Designing a minibinder against an archaeal uridine phosphorylase

Target, uridine phosphorylase: MTDDREYHIGIAPGEIPKLVLLPGDPDRARDIAMKFFDNPEEISKKREYWSFKGKWKGVPVAVCSTGIGCPSAAIAMEELVKVGCTTFLRVGTSGAISRSVNAGDLVIFSGSVRDDGTSRQYVPIQFPAVANPEMVMALTKAAQDSGAKYHVGIGHSKDAFYSEHPDYVADPEGTRRKWEMMRSSRVLATEMEAAALFVIGHLRGVKVGTICVVIGENVENEAKIEGKPPIDELISVALDAITSTKR

Starting binder, 69 residues: SRFRTFEDFYEENGGNPYLAYAQMFFYLRDAIAEYYNSDDDDEDLEERREELNEAYEDMRRSRRRYLGR

Predicted complex (target, then binder):
């Protein structure tokens, strides 16, 4: 008799709430559950896929870490869908691309530039990576209610963290032109998972959103770091948003 | 200050300002991520933020001085 647990995430159908936060870092998944959930309970800890459940303001919620990058996040997403999850919010950190976006700001992705390899294996490059519209509206309202400084718009997902600095790659001038084109095209911020999550969510008919806090510049940002660390604000905004979407 | 300076990276890279800037950029990127992962009640949080901002100013000033950008 085979175990009905998904191989990578170690979760069986019915073991996890349908509303799931997706941080990259397993330690962040634990910290979210322990700090924010009522009655937190560990579900599974396998590889980079650490999952916990509890309640937020009376609503069942979960968190499951994705690891770094679209390949790892795609595995988590597919397996969470198979076990019955319907609504997903990536919560992460990002680098600013737009000069209007400063460290500490929240960015809500309406879509993401597909500069990843994973989403290309799901659909041709012409297909957009877009957030679920209800999730964008819920995130926007929660951010407004919190008083946080936030932006809504197109993000960027990539596979190579160190390509953010042109002098670390083989073609520095081409890389500078690429980042400047992103900036001049009103792309807000860069991270490493959203595009694949958006594509998979669309194909599987589930709701996906992304909210990130900006931790610094991608290139030539002159913003000062002000105020206290915004991670708790990011998580509370995400939890208010995801629990407001009703099943 | 608890943070390394641009001159530290410059010397480590044999006087190559492009490598120094790139290395300092990611060094401070890690430092700001650590700051943002700190608890609100950490004892020296304000001092760390102030020193981090000073390090960013050093990097920006050095970028302009050595790289003209």

The site on the target includes a largely helical patch from Phe161 to Tyr168 and a long loop from Ile215 to Pro229. The binder's second helix lies across both, while its third helix follows the loop. All structures and binding outcomes here are computed rather than measured.

Each candidate is compared with the parent sequence, the best design so far, which stays unchanged unless a candidate improves on it. Residues belong to the binder unless identified as the target's.

1. How would you sum up the binding consequence of Phe26 to Val, Arg49 to Met and Leu52 to Val? Prediction: A large decline. In the parent, Phe26 nestles among target Phe161, Tyr162, Glu164, His165 and Tyr168, while Arg49 and Leu52 meet target Ile225. The candidate cannot be placed reliably on the target. The small valines may leave gaps, but no single substitution can be blamed.

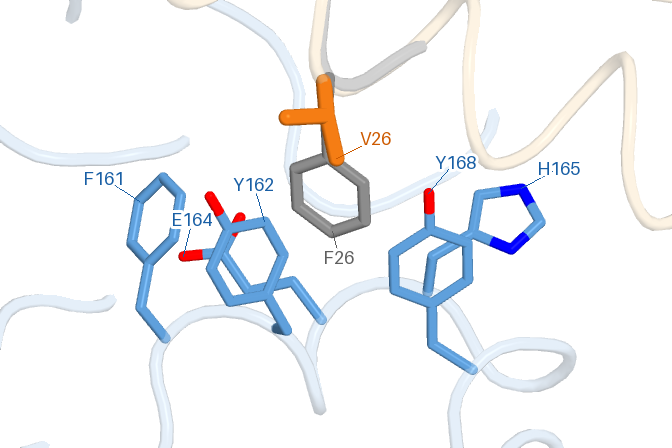
Phe26 to Val, overlaid on the parent's pose, with the old side chain gray, the new one orange, and target Phe161, Tyr162, Glu164, His165 and Tyr168 blue. Throughout, dashed lines are the polar contacts of just the one model drawn; some don't hold up in repeat predictions, and the text doesn't count them.

2. Is the candidate with Tyr18 to Arg, Asn37 to Asp and Asp40 to Pro going to bind worse? Prediction: No, better. Asp37 turns a hydrogen bond with target Arg28 into a salt bridge, and Pro40 removes a negative charge beside target Asp232. Arg18 keeps tyrosine's contact with target Asp167. Better charge matching is a plausible explanation, and all three substitutions are carried forward.

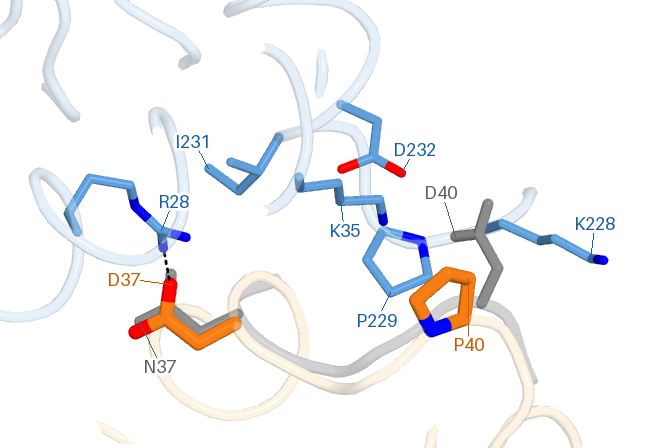
Asp40 to Pro and Asn37 to Asp, with target Arg28, Lys228 and Asp232.

3. Is the Ala22 to Leu candidate predicted to bind more strongly? Prediction: No, it appears to bind more weakly. Ala22 sits against target His165 and Tyr168. Leucine also reaches target Asp167, but neighboring Gln23 loses touch with target Tyr168. The extra bulk may keep the helix from settling closely.

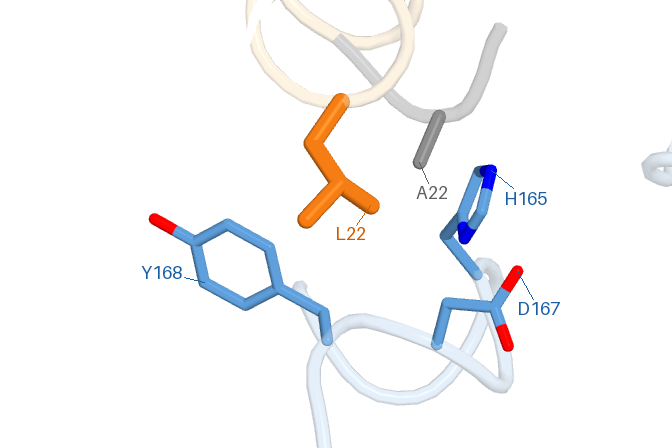
Ala22 to Leu beside target His165, Asp167 and Tyr168.

4. Is the effect of Ala22 to Arg on affinity enhancing, neutral or detrimental? Prediction: Detrimental. No dependable bound arrangement emerges, so arginine's contacts are unknown. Although target Asp167 offers an opposite charge nearby, the space by target His165 and Tyr168 is probably too tight for so long a side chain.

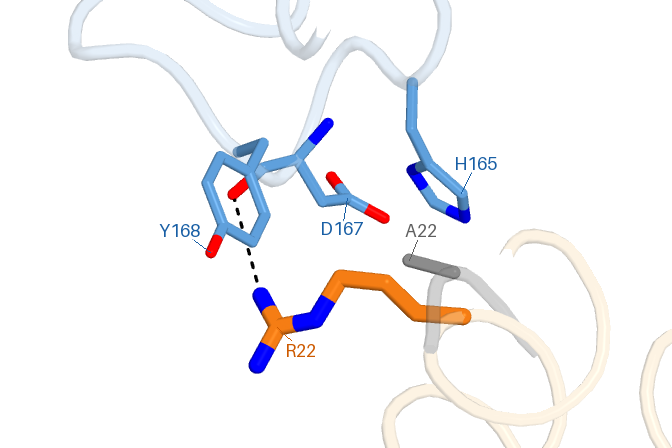
Ala22 to Arg beside target His165, Asp167 and Tyr168.

5. Is binding better after Ala22 to His and Phe25 to Lys, or not? Prediction: It is worse. Both original residues rest against target His165, and the candidate's placement is uncertain. Crowding at position 22, loss of the aromatic ring at 25, or both could be responsible.

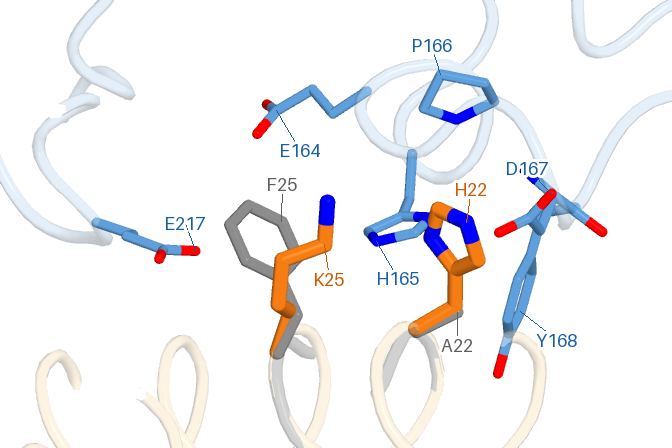
Ala22 to His and Phe25 to Lys, overlaid on the parent's pose near target Glu164, His165 and Tyr168.

6. Do Tyr36 to Phe and Pro40 to Asp damage binding? Prediction: They don't; binding is stable. Phe36 gives up a hydrogen bond to the backbone of target Gly104, but stays against target Ile215 and Pro230 and adds target Ala103 and Val213. Asp40 restores the like charge near target Asp232. These effects may be small or may offset one another.

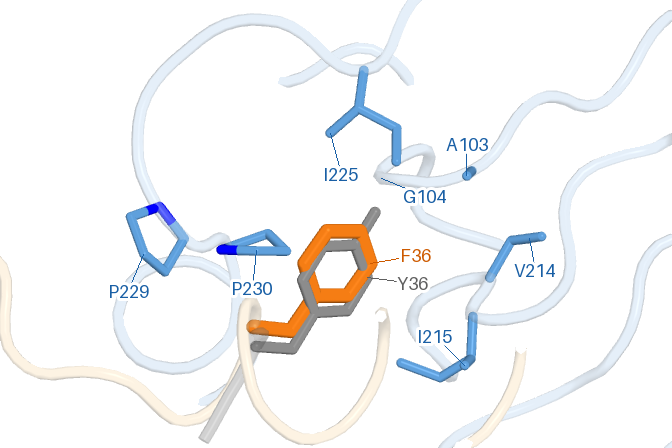
Tyr36 to Phe among target Ala103, Gly104, Ile215 and Pro230.

7. What is the binding consequence of Gln23 to Glu? Prediction: Negligible. Glutamine lies against target Tyr168, whereas glutamate only grazes it, and Arg18 gains a salt bridge with target Asp167. The contact at position 23 seems to contribute little.

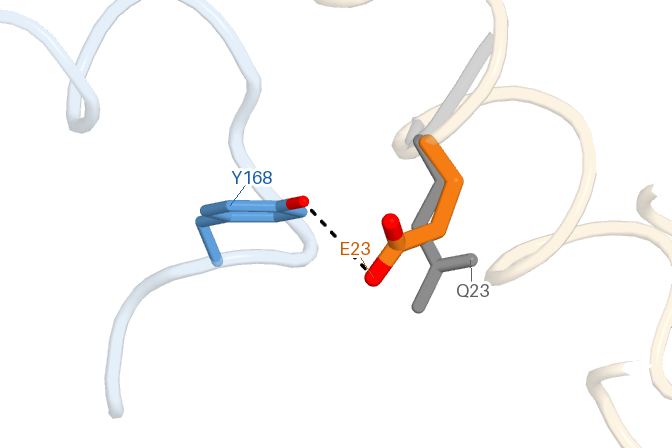
Gln23 to Glu beside target Tyr168.

8. Will Phe25 to Tyr and Asp30 to Phe make binding worse? Prediction: No, better. Tyr25 stays against target His165 and adds a hydrogen bond to target Glu164. Asp30 has no lasting partner on the target, but Phe30 reaches target Phe161 and Tyr162, plausibly burying more of this aromatic patch. Both substitutions enter the parent sequence.

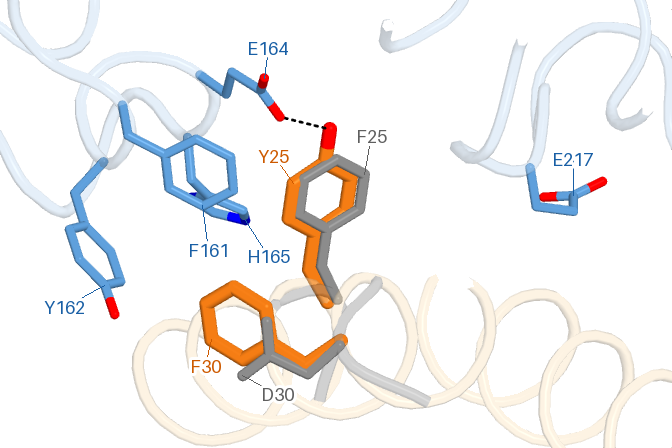
Phe25 to Tyr and Asp30 to Phe, with target Phe161, Tyr162, Glu164 and His165.

9. Is the candidate with Tyr25 to Phe and Arg49 to Lys predicted to bind more strongly? Prediction: No, it appears comparable. Phe25 loses the hydrogen bond to target Glu164, while Lys49 preserves arginine's contacts with target Ile225 and Glu226. The hydroxyl thus looks dispensable, which suggests, without isolating it, that Phe30 supplies much of the previous gain.

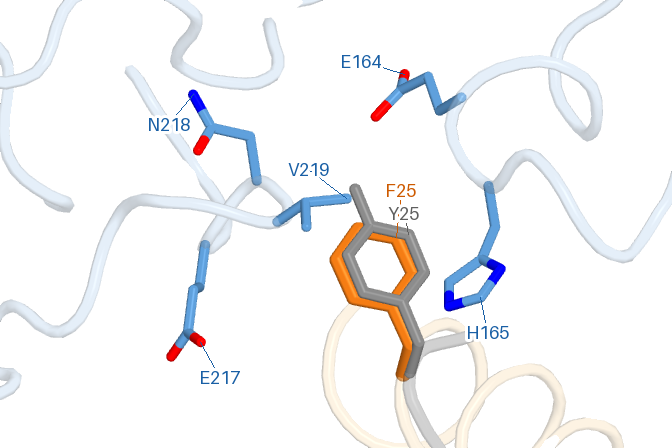
Tyr25 to Phe near target Glu164, His165 and Asn218.

10. How would you classify the effect of Leu52 to Glu on affinity: enhancing, neutral or detrimental? Prediction: Strongly detrimental. Leucine presses against target Ile225, which glutamate hardly reaches. A carboxylate is costly to bury beside a hydrocarbon side chain, so the likely cause is a break in the nonpolar cover around this residue.

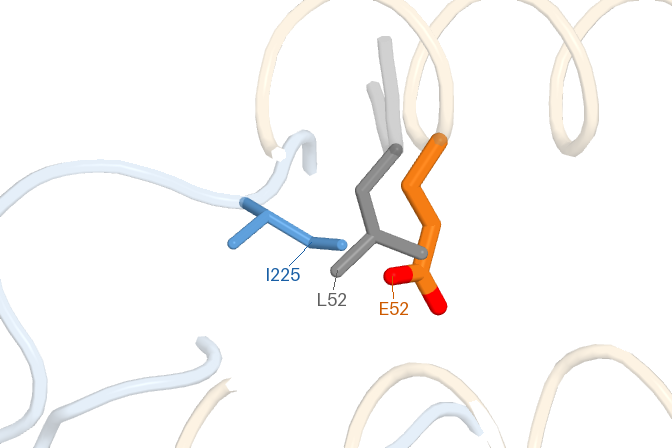
Leu52 to Glu beside target Ile225.

11. Is binding better after Ile32 to Thr and Ser38 to Met, or not? Prediction: Better, yes. Thr32, branched like isoleucine but smaller, keeps target Ile215 and Ile225 and adds target Gly216. Met38, like serine, only brushes target Pro229. Elsewhere, Tyr25 reaches target Val219 and Arg49 hydrogen-bonds to the backbone of target Gly227, hinting at a closer fit along the loop. Both substitutions are kept.

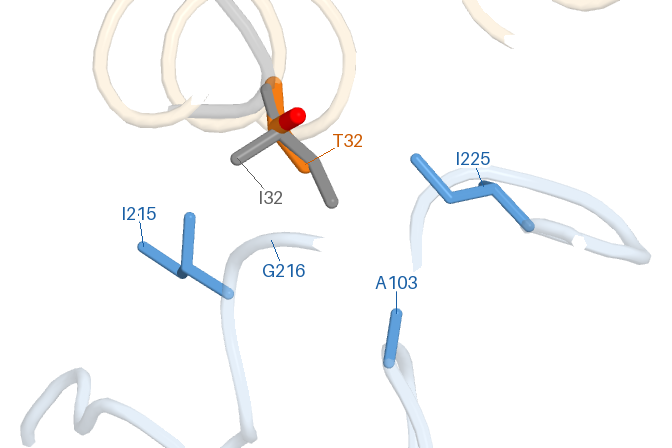
Ile32 to Thr among target Ile215, Gly216 and Ile225.

12. Do Ala22 to His and Met38 to Phe damage binding? Prediction: They do; binding suffers. His22 retains alanine's partners, and Phe38 remains at the fringe of target Pro229. However, Tyr25 loses target Val219, and Thr32 and Tyr56 lose target Gly216. Bulk at position 22 may shift the binder, though Phe38 could contribute.

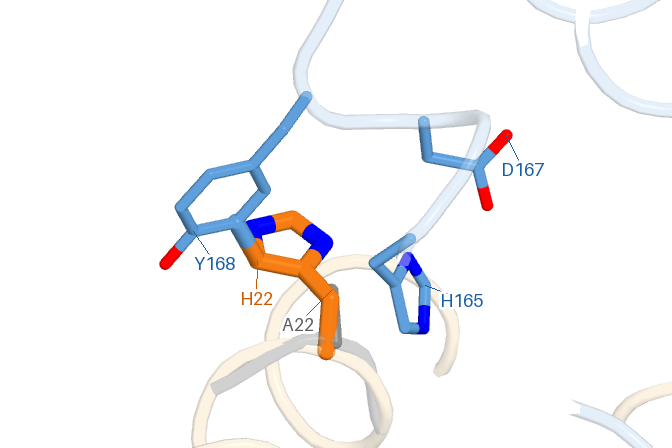
Ala22 to His beside target His165, Asp167 and Tyr168.

13. In brief, what is the binding consequence of Ala22 to Gln and Tyr25 to Leu? Prediction: A steep decline. Gln22 loses target Tyr168, and Leu25 loses target Glu164 and His165. Tyr21 and Phe26 also give up contacts on this patch. A larger residue at 22 and a missing ring at 25 seem together to unseat this end of the helix.

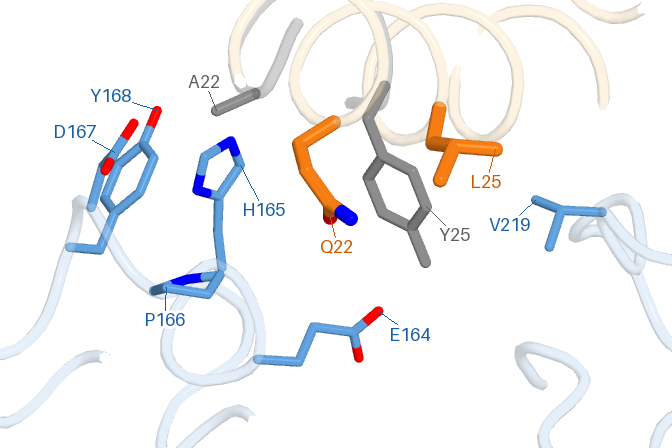
Ala22 to Gln and Tyr25 to Leu, with target Glu164, His165, Tyr168 and Val219.

14. Is the candidate with Arg29 to Leu, Tyr56 to His and Met59 to Ile going to bind worse? Prediction: Yes, worse. Leucine cannot reproduce arginine's salt bridge with target Glu164 or its hydrogen bond to the backbone of target Ile215. His56 loses tyrosine's backbone bond to target Glu217 and scarcely meets target Ile225, while Ile59 only skims target Val219. Losses at both 29 and 56 could matter.

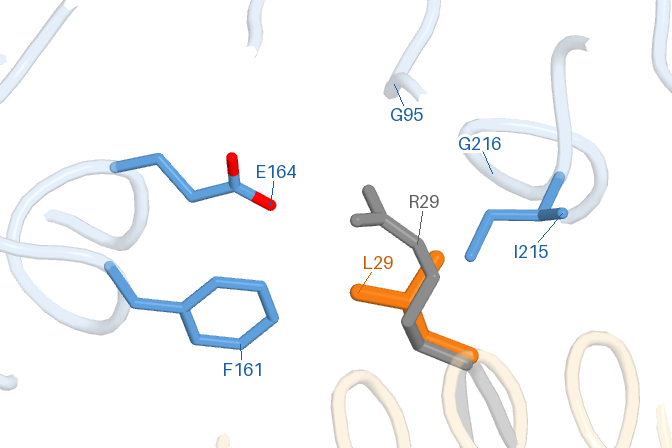
Arg29 to Leu among target Phe161, Glu164, Ile215 and Gly216.

15. Are Ala33 to Ser and Tyr35 to Phe predicted to strengthen binding? Prediction: No, it appears comparable. Ser33 has less contact than alanine with target Ile215. Phe35 loses the hydrogen bond to the backbone of target Gly227 but still lies against target Ile225 and Pro229, suggesting that the ring matters more than the hydroxyl.

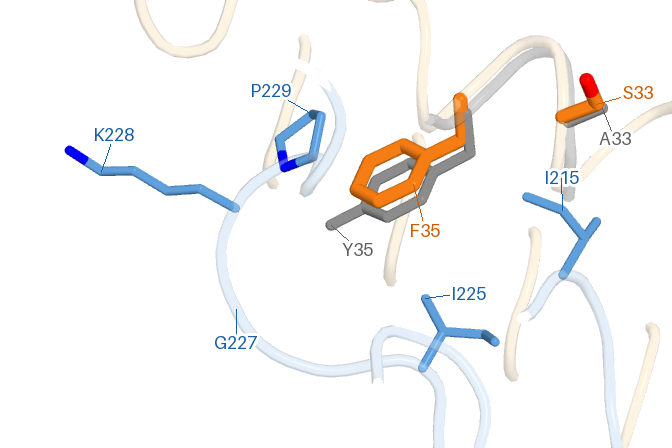
Tyr35 to Phe and Ala33 to Ser, with target Ile215, Ile225, Gly227 and Pro229.

16. Is Tyr36 to Phe on its own enhancing, neutral or detrimental to affinity? Prediction: Neutral. Hydrogen bonds to the backbone of target Gly104 and Val214 disappear, but the ring stays against target Ile215 and Pro230 and picks up target Ala103 and Val213. As in candidate 6, nonpolar contact seems able to compensate.

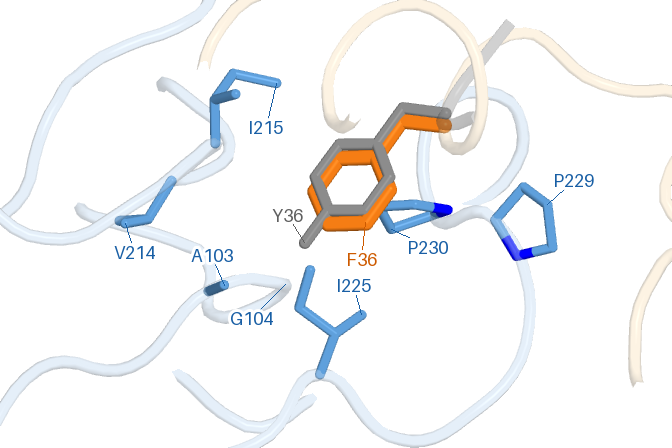
Tyr36 to Phe among target Gly104, Val214, Ile215 and Pro230.

17. Is binding better after Leu45 to Ala, or not? Prediction: Better, yes. Alanine still touches target Pro229, and Met38 now settles against that proline too. Tyr36 gains packing with target Val213 and Val214 while losing some with target Gly104, and Thr32 loses target Ile225. The smaller side chain may let the target loop seat more comfortably. Ala45 is carried forward.

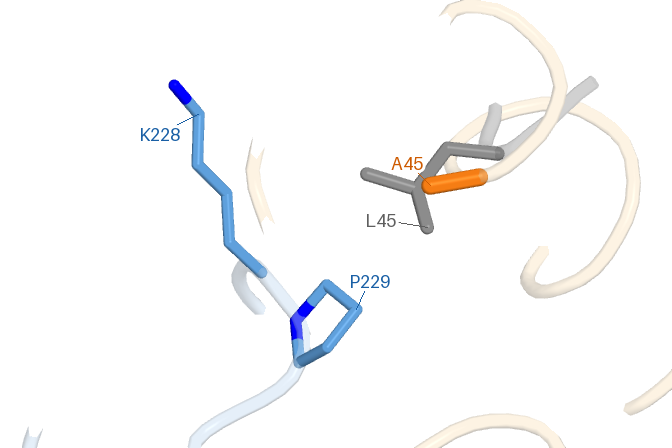
Leu45 to Ala beside target Lys228 and Pro229.

18. Do Ala22 to Leu and Arg29 to Met damage binding? Prediction: They do; binding suffers. Met29 touches target Phe161 but lacks arginine's salt bridge with target Glu164 and its backbone bonds to target Ile215 and Glu217. Leu22 again extends to target Asp167. Because Leu22 is unfavorable alone in candidate 3, the cost of losing Arg29 remains uncertain.

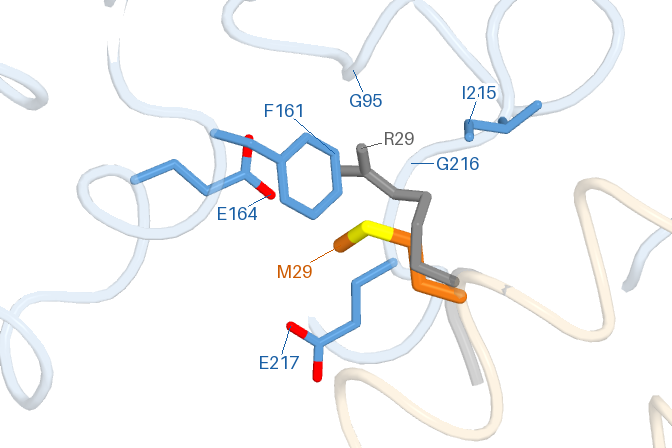
Arg29 to Met among target Phe161, Glu164, Ile215 and Glu217.

The best design overall is candidate 17, which is predicted to bind far better than the starting binder. It carries Tyr18 to Arg, Phe25 to Tyr, Asp30 to Phe, Ile32 to Thr, Asn37 to Asp, Ser38 to Met, Asp40 to Pro and Leu45 to Ala, and its interface is modelled with confidence.

Final binder: SRFRTFEDFYEENGGNPRLAYAQMYFYLRFATAEYYDMDPDDEDAEERREELNEAYEDMRRSRRRYLGR

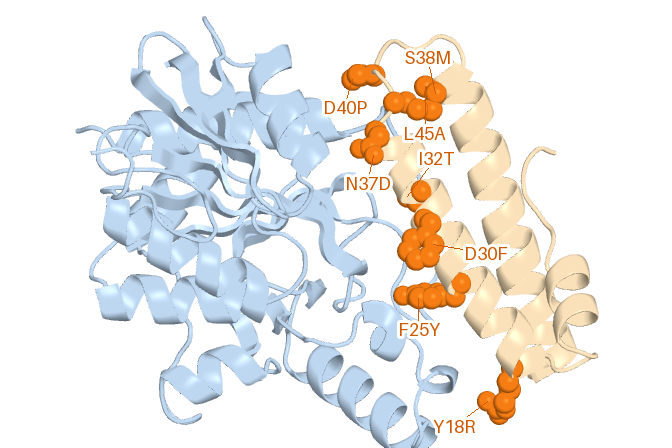
The whole final complex, with the target pale blue, the binder pale orange and side chains that differ from the start as orange spheres.

At the target's helical patch, the predictions favor aromatic residues at binder positions 25, 26 and 30, with a small alanine at 22. Every candidate with a larger residue at 22 is predicted to bind more weakly. Arg29 links target Glu164 to the loop backbone and appears worth keeping, although it is only ever replaced alongside other residues.

Along the target's loop, the predictions favor nonpolar cover for target Ile215, Ile225 and Pro229. This comes from Leu52 and the rings at 35, 36 and 56, with the hydroxyls at 35 and 36 apparently optional. Alanine is preferred to leucine at 45, and Thr32 and Met38 are favored as a pair.

At the rim, the favored combination matches the target's charges: Arg18 by target Asp167, Asp37 by target Arg28 and uncharged Pro40 by target Asp232. The main things to avoid are bulk at 22, a negative charge at 52, and sets of substitutions that strip away the rings at 25 or 26 or the polar bonds of Arg29.